# Designing a nanobody against ribosomal protein uS9

The starting design is a nanobody directed at small ribosomal subunit protein uS9.

Target: MAQVQYAGTGRRKNSVARVRLVPGTGKITMNGKDVRDYLPYENLITDLSQPFGITETTGSYDVLVNVNGGGFSGQAGATRHGIARALLTVDPDFRGPLKKAGMLTRDPRMKERKKYGLKKARKASQFSKR

Starting binder: EVQLVESGGGVVQPGGSLRLSCAASGSTISGYVMAWYRQAPGKQRELVALINIGGGRYSADSVKGRFTISRVNAKDTVYLQMNSLRPEDTALYYCYMGLPYSRPGREYWGQGTLVTVSS

Co-folded model of the target and the binder:
């Protein structure tokens, strides 16, 4: 009767998300509510589910989240991070794709891609010298 | 209107086999998660098997090795091959079709087909 569950804890800003994945069809529950009843913006839901697309597991797991701290944006980010870490317990081979996409990083400093208008500046901050 | 119609249920002796079919109308099944659930008397509906949009499959531990889900997108049909049936597999079996992690209202259920395994 016990279901296999894959667990991961995610963090973003002041938010901590305890995530459990169970085999399922893509239902997401946050703090006991359907995710669309908990998060006010659809883009946050899209963002937090990205790890499933990266690992080609969209629609294989239901997600149960207990999250606290921070605002909705931080909680969604913490959840995304927790999902990515839980997926590593599903299959360690997911690490490469998830890392390449920045889903596992504790510091998302990859590419400070500026708006196109600033890209040519290269900013190198060459101004400083010394 | 999207409808799912299951068929193939019936009465079978322990150790027997059945193949359930679920035909979709009003939509293609391409791009959807397809699954089979079952509900035995007095129990909660439970996931039996699923096939995700990338073709990955899952079967519950209670049926692993005995039940196999498959899909034929060109026929908009999903199948559940059930082998080595046991009395505890007796249940109403439901077909499910849904879009995961997306906007609400994108899931559909069939009316169910009854499978009875008894000696």
């Amino acid at each position: 009767m016990a279901q296999v569950q894959y667990a991961g804890t995610g963090r973003r800003k002041n938010s901590v998300a305890r995530v459990r994945l169970v085999p399922g069809t893509g239902k997401i529950t946050m703090n006991g509510k359907d995710v669309r009843d908990y998060l006010p913006y659809e883009n946050l839901i899209t963002d937090l589910s990205q790890p499933f697309g990266i690992t080609e597991t969209t629609g294989s797991y239901d997600v149960l989240v207990n999250v606290n701290g921070g605002g909705f944006s931080g909680q969604a980010g913490a959840t995304r991070h927790g999902i990515a870490r839980a997926l590593l317990t599903v299959d360690p081979d997911f690490r490469g794709p998830l890392k390449k996409a920045g889903m596992l990083t504790r510091d998302p400093r990859m590419k400070e891609r500026k708006k196109y208008g600033l890209k040519k500046a290269r900013k190198a901050s060459q101004f400083s010298k010394r | 209107e999207v409808q799912l119609v299951e068929s193939g249920g019936g009465v079978v002796q322990p150790g027997g086999s059945l193949r359930l079919s679920c035909a979709a109308s009003g939509s293609t099944i391409s791009g959807y998660v397809m699954a089979w659930y079952r509900q035995a008397p007095g129990k909660q509906r439970e996931l039996v098997a699923l096939i995700n949009i990338g073709g990955g499959r899952y079967s519950a531990d209670s049926v692993k090795g005995r039940f196999t889900i498959s899909r034929v997108n060109a026929k908009d049909t999903v199948y559940l091959q059930m082998n080595s049936l046991r009395p505890e597999d007796t249940a109403l079996y439901y077909c499910y079709m849904g879009l995961p992690y997306s906007r609400p209202g994108r899931e559909y259920w069939g009316q169910g087909t009854l499978v009875t395994v008894s000696s």

All structures and binding effects here come from prediction, not from experiment. Numbering is sequential along each chain rather than by an antibody scheme.

The binder sits mainly against two target loops, Gly24 to Lys27 and Glu56 to Ser60. Its CDR1 residue Val33 touches both, while CDR2 meets the target's Pro23, Gly24, Thr58 and Ser60. In CDR3, Tyr101 lies against the target's Ile28 and Phe52, and Arg103 and Glu107 pair with the target's Glu42 and Lys27, respectively. Each step modifies the current lead, the best design so far.

## Step 1: P100D

From what the model says, P100D likely diminishes binding. Pro100 in CDR3 rests on the target's Thr58 and Gly59, whereas the aspartate variant cannot be placed reliably. Proline may both stiffen the loop and suit this uncharged surface.

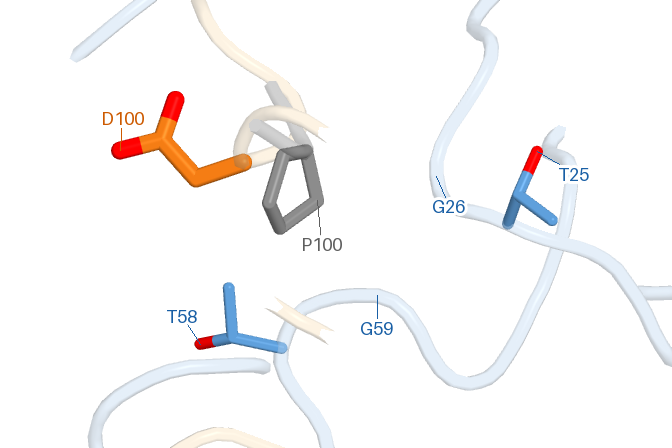
P100D near the target's Thr58 and Gly59, with the old side chain gray, the new one orange and target residues blue. Only one of the repeated predictions is pictured each time, with dashes for its possible hydrogen bonds; some don't hold up in repeat predictions, and the text doesn't count them.

## Step 2: P100L and R103Y

Once P100L and R103Y are introduced, the predicted interaction weakens. These CDR3 substitutions remove the proline and the arginine that pairs with the target's Glu42, and the binder's position becomes uncertain. Either could be responsible.

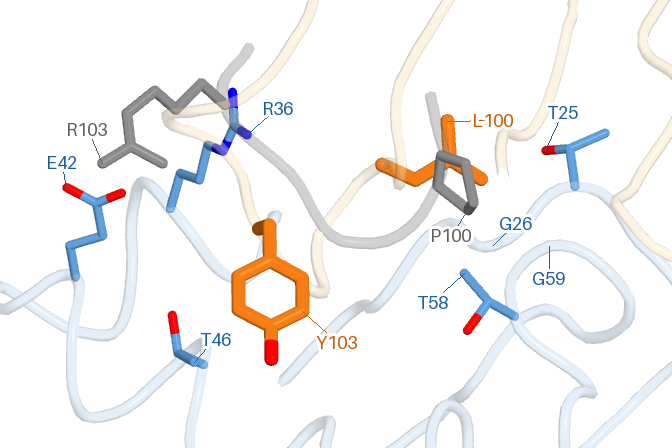
P100L and R103Y with the target's Arg36, Glu42, Thr58 and Gly59.

## Step 3: R57T and Y101F

The variant carrying R57T and Y101F is predicted to associate about as readily as the current lead, which stays. Binder position 57 in CDR2 makes no lasting contact with either side chain. Phe101 keeps most of tyrosine's packing and adds a backbone hydrogen bond to the target's Arg36, so the hydroxyl appears dispensable.

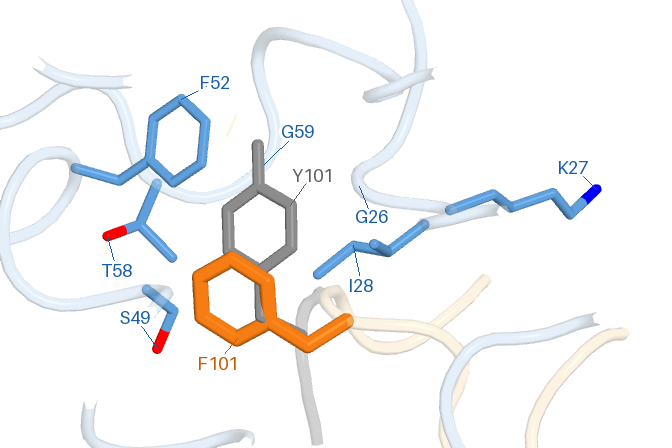
Y101F among the target's Gly26, Ile28, Ser49 and Phe52.

## Step 4: G54Y and Y58W

According to the model, G54Y and Y58W likely enhance binding. In CDR2, Tyr54 reaches the target's Glu56 and Thr58, where glycine had no stable contact. Trp58 retains the contact with the target's Pro23 and also reaches its Gln3. Larger aromatic surfaces plausibly help, though their contributions cannot be separated. Both are carried forward.

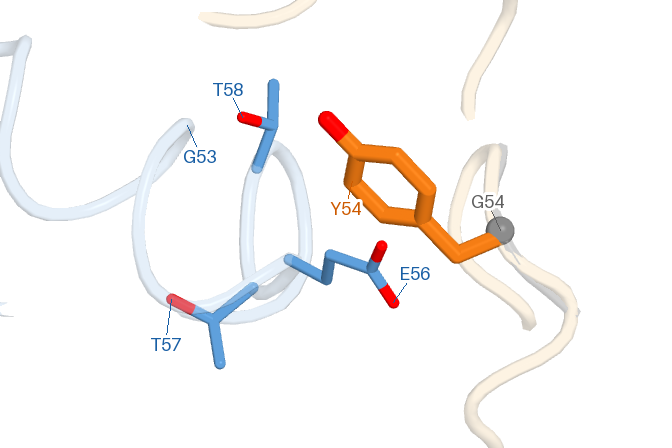
G54Y beside the target's Glu56 and Thr58.

## Step 5: I53F and P104I

With I53F and P104I, the computed interaction weakens sharply. Ile53 in CDR2 lies against the target's Thr58, and Pro104 in CDR3 only grazes its Arg36. The variant finds no dependable binding position. Crowding or altered loop shape is possible, but the contacts cannot decide.

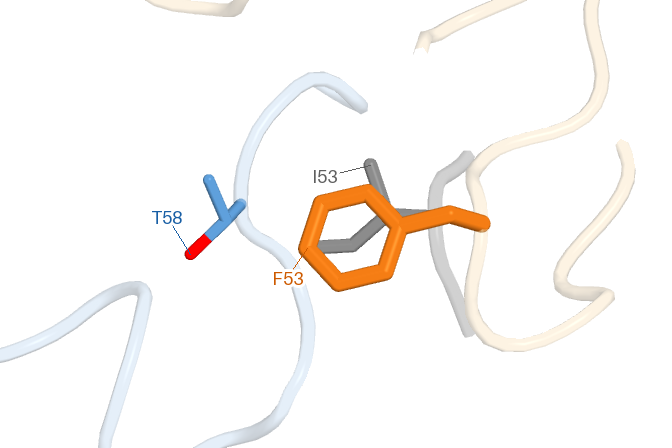
I53F next to the target's Thr58.

## Step 6: E107G

The E107G variant is expected to associate less readily than the current lead. Glycine gives up the CDR3 salt bridge to the target's Lys27, and the binder's Tyr96 loses its hydrogen bond to the target's Thr25. New contacts from the binder's Arg103 and Pro104 to the target's Asp37 and Asp34 apparently do not compensate.

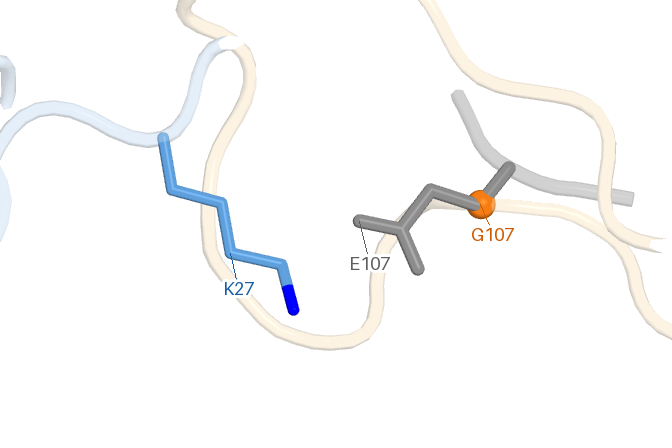
E107G and the target's Lys27.

## Step 7: Y101F

The model suggests that Y101F alone enhances binding. Phe101 keeps the backbone hydrogen bonds to the target's Gly26 and Arg36, still packs against Ile28, Phe52 and Thr58, and now touches Ser49. A ring without a hydroxyl may better suit this largely nonpolar patch. The difference from step 3 could reflect R57T or the intervening CDR2 changes. This variant becomes the current lead.

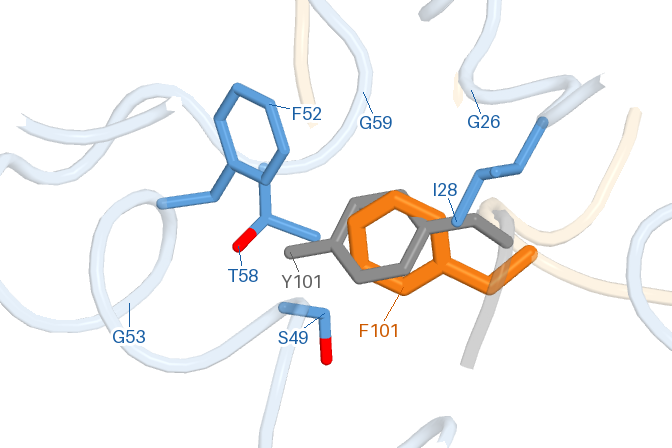
Y101F with the target's Ile28, Ser49, Phe52 and Thr58.

## Step 8: V33T and G56R

Once V33T and G56R are introduced, the modelled interaction strengthens. Threonine, shaped much like valine, preserves CDR1 packing against the target's Thr25 and Gly59 while adding a hydrogen bond to the Gly59 backbone. In CDR2, Arg56 gains contact with the target's Thr57. The binder's Asn52 now bonds to the target's Thr58 backbone, while Ile53 and Tyr54 lose contact with that residue. Both substitutions are kept, though neither can be credited alone.

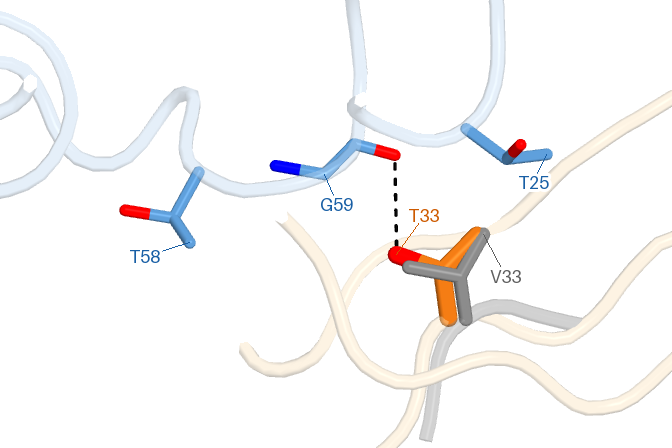
V33T near the target's Thr25, Thr58 and Gly59.

## Step 9: L99R and E107D

The variant with L99R and E107D is predicted to associate about as readily as the current lead. Binder position 99 in CDR3 has no persistent contact before or after, and Asp107 preserves the salt bridge to the target's Lys27. Neither is adopted.

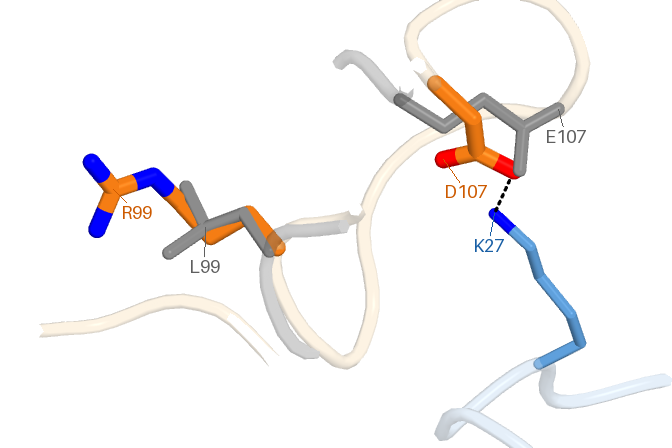
L99R and E107D, shown with the target's Lys27.

## Step 10: S30I and E107D

From what the model says, S30I and E107D likely have little effect on binding. Neither serine nor isoleucine at CDR1 position 30 engages the target, and Asp107 again pairs with the target's Lys27. Some CDR2 contacts rearrange, but the current lead stands.

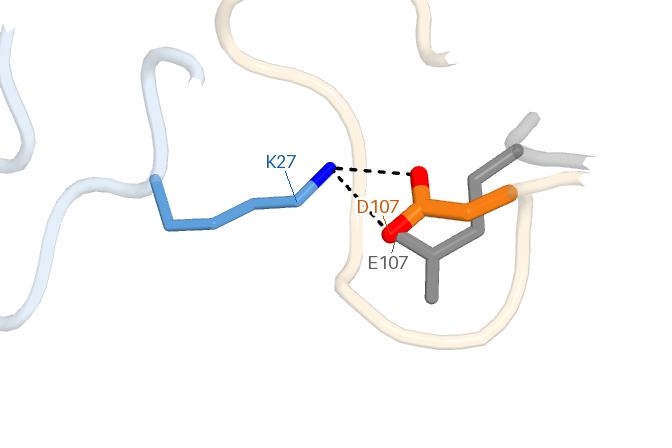
E107D opposite the target's Lys27.

## Step 11: E107D

With E107D alone, the predicted interaction is essentially unaltered, and glutamate stays. The shorter acid still reaches the target's Lys27. Taken with step 6, this suggests that charge matters more here than exact length.

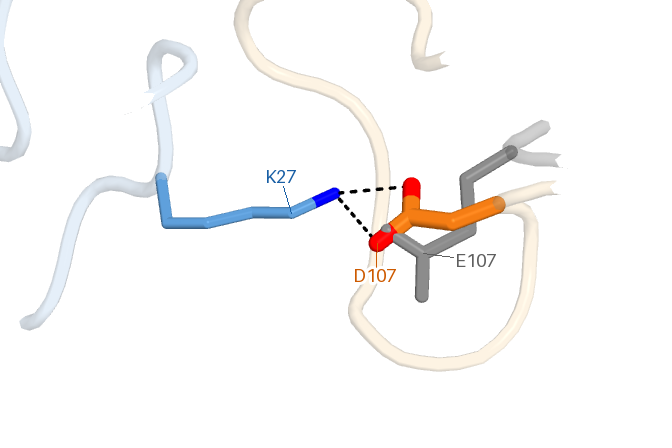
The single substitution E107D with the target's Lys27.

## Step 12: F101L

The F101L variant is expected to associate less readily than the current lead. Leucine retains the target's Gly26, Ile28 and Thr58 as partners but loses Ser49, Phe52 and the backbone bond to Arg36. Hydrophobicity alone seems insufficient without the reach of an aromatic ring.

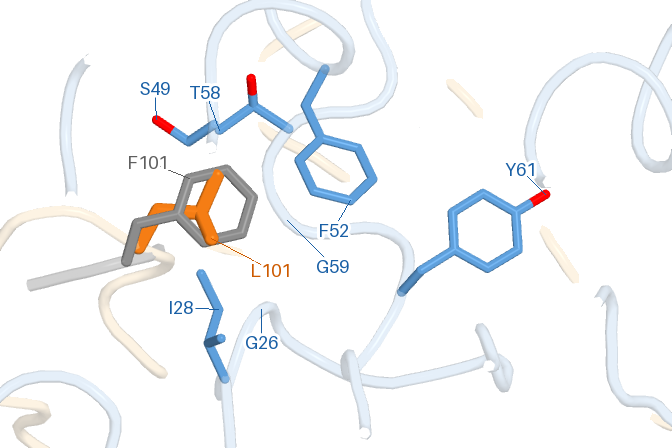
F101L among the target's Ile28, Ser49, Phe52 and Thr58.

## Step 13: R56F and P100E

The model indicates that R56F and P100E greatly diminish binding. They replace the binder residues resting on the target's Thr57, Thr58 and Gly59, and no reliable complex emerges. Every replacement of Pro100 shares this uncertainty, which implicates the proline without clearing R56F.

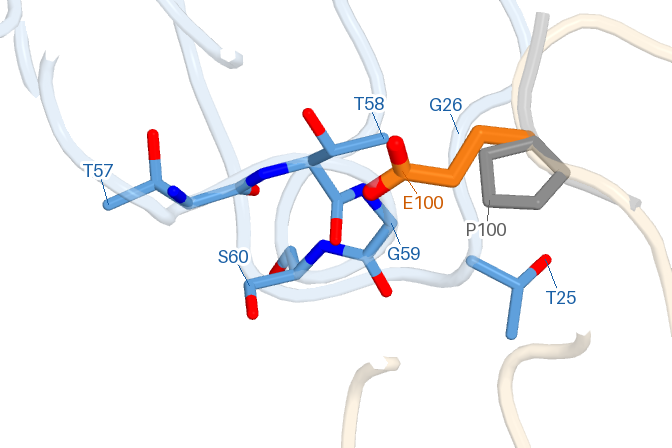
P100E, overlaid on the earlier design's pose, near the target's Thr58 and Gly59.

## Step 14: L50P and Y96V

Once L50P and Y96V are introduced, the computed interaction weakens greatly. Leu50 in CDR2 packs against the target's Gly24 and Ser60, whereas proline only brushes Gly24 and Thr25. In CDR3, Val96 loses tyrosine's packing and hydrogen bond with the target's Thr25. The binder's Thr33 also loses its hold on the target's Gly59, suggesting a wider disturbance.

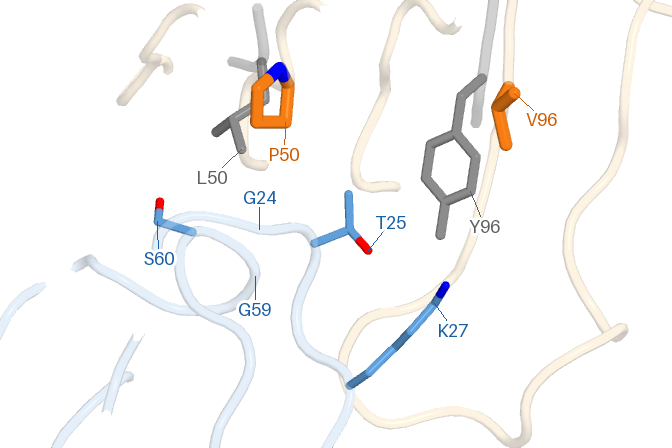
L50P and Y96V with the target's Gly24, Thr25 and Ser60.

## Step 15: T33D and F101Y

The variant with T33D and F101Y is predicted to associate far less readily, and its placement is unreliable. Tyrosine at binder position 101 was accommodated earlier, so suspicion falls on Asp33. It would put a charge against the target's Thr25 and Gly59, where neutral valine and threonine both fit.

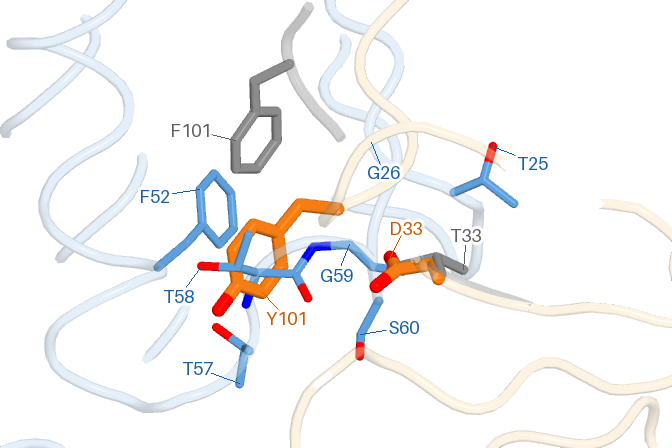
T33D and F101Y, overlaid on the earlier design's pose, near the target's Thr25, Phe52 and Gly59.

## Step 16: W58V and E107W

According to the model, W58V and E107W likely diminish binding severely. Val58 loses the ring's contact with the target's Pro23, Trp107 cannot form the salt bridge to its Lys27, and the binder shifts position. Both losses may contribute.

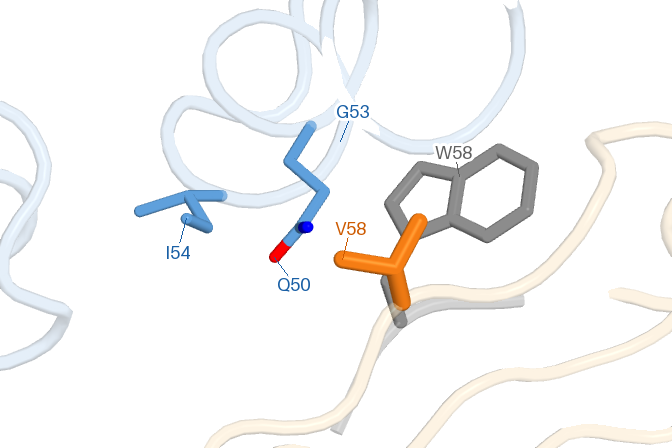
W58V, with the old binder overlaid on the new pose, and the target's Gln50, Gly53 and Ile54.

## Step 17: R103D and P104D

With R103D and P104D, the predicted interaction weakens. In the current lead, Arg103 packs against the target's Arg36 and Pro104 against its Asp34. Asp103 instead lies near the target's Glu42, where like charges probably repel, and Asp104 scarcely reaches Arg36.

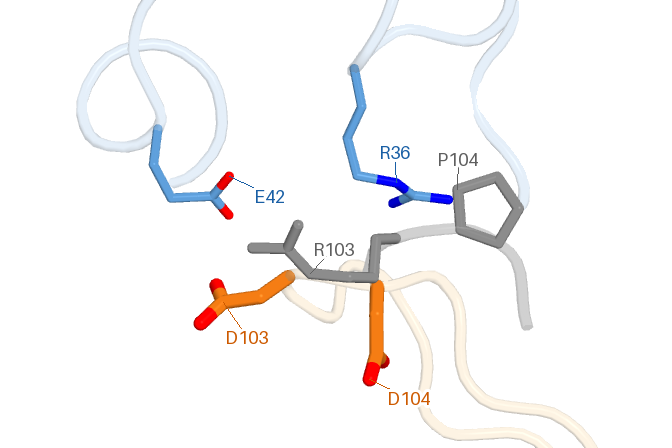
R103D and P104D, with the old binder overlaid on the new pose, near the target's Arg36 and Glu42.

## What this target wants

The best design is the one from step 8, carrying V33T, G54Y, G56R, Y58W and Y101F. It is predicted to bind far better than the start, with a confidently modelled interface.

Final binder: EVQLVESGGGVVQPGGSLRLSCAASGSTISGYTMAWYRQAPGKQRELVALINIYGRRWSADSVKGRFTISRVNAKDTVYLQMNSLRPEDTALYYCYMGLPFSRPGREYWGQGTLVTVSS

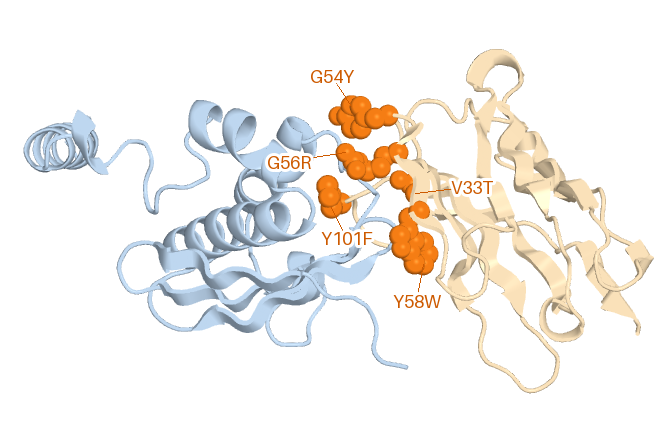
The final complex, with the target pale blue, the binder pale orange and side chains that differ from the start as orange spheres.

In CDR3, the predictions favor an aromatic ring at binder position 101, preferably phenylalanine, against the target's Ile28 and Phe52. They also favor proline at 100, tyrosine at 96 facing the target's Thr25, and either acid at 107 opposite its Lys27.

Elsewhere, the favored binder has a small neutral side chain at 33, with threonine able to bond to the target's Gly59 backbone. Leu50 and Asn52 hold the target's loops, while Tyr54, Arg56 and Trp58 extend the contact surface, although substitutions at 50, 54, 56 and 58 were tested only in pairs.

The predictions argue against replacing the binder's Pro100, shrinking its ring at 101 or removing its charge at 107. Less certainly, they disfavor acids at 33 and 103 and smaller side chains at 58 and 96. The substitutions at binder positions 30, 57 and 99, which lack stable target contacts, bring no evident gain.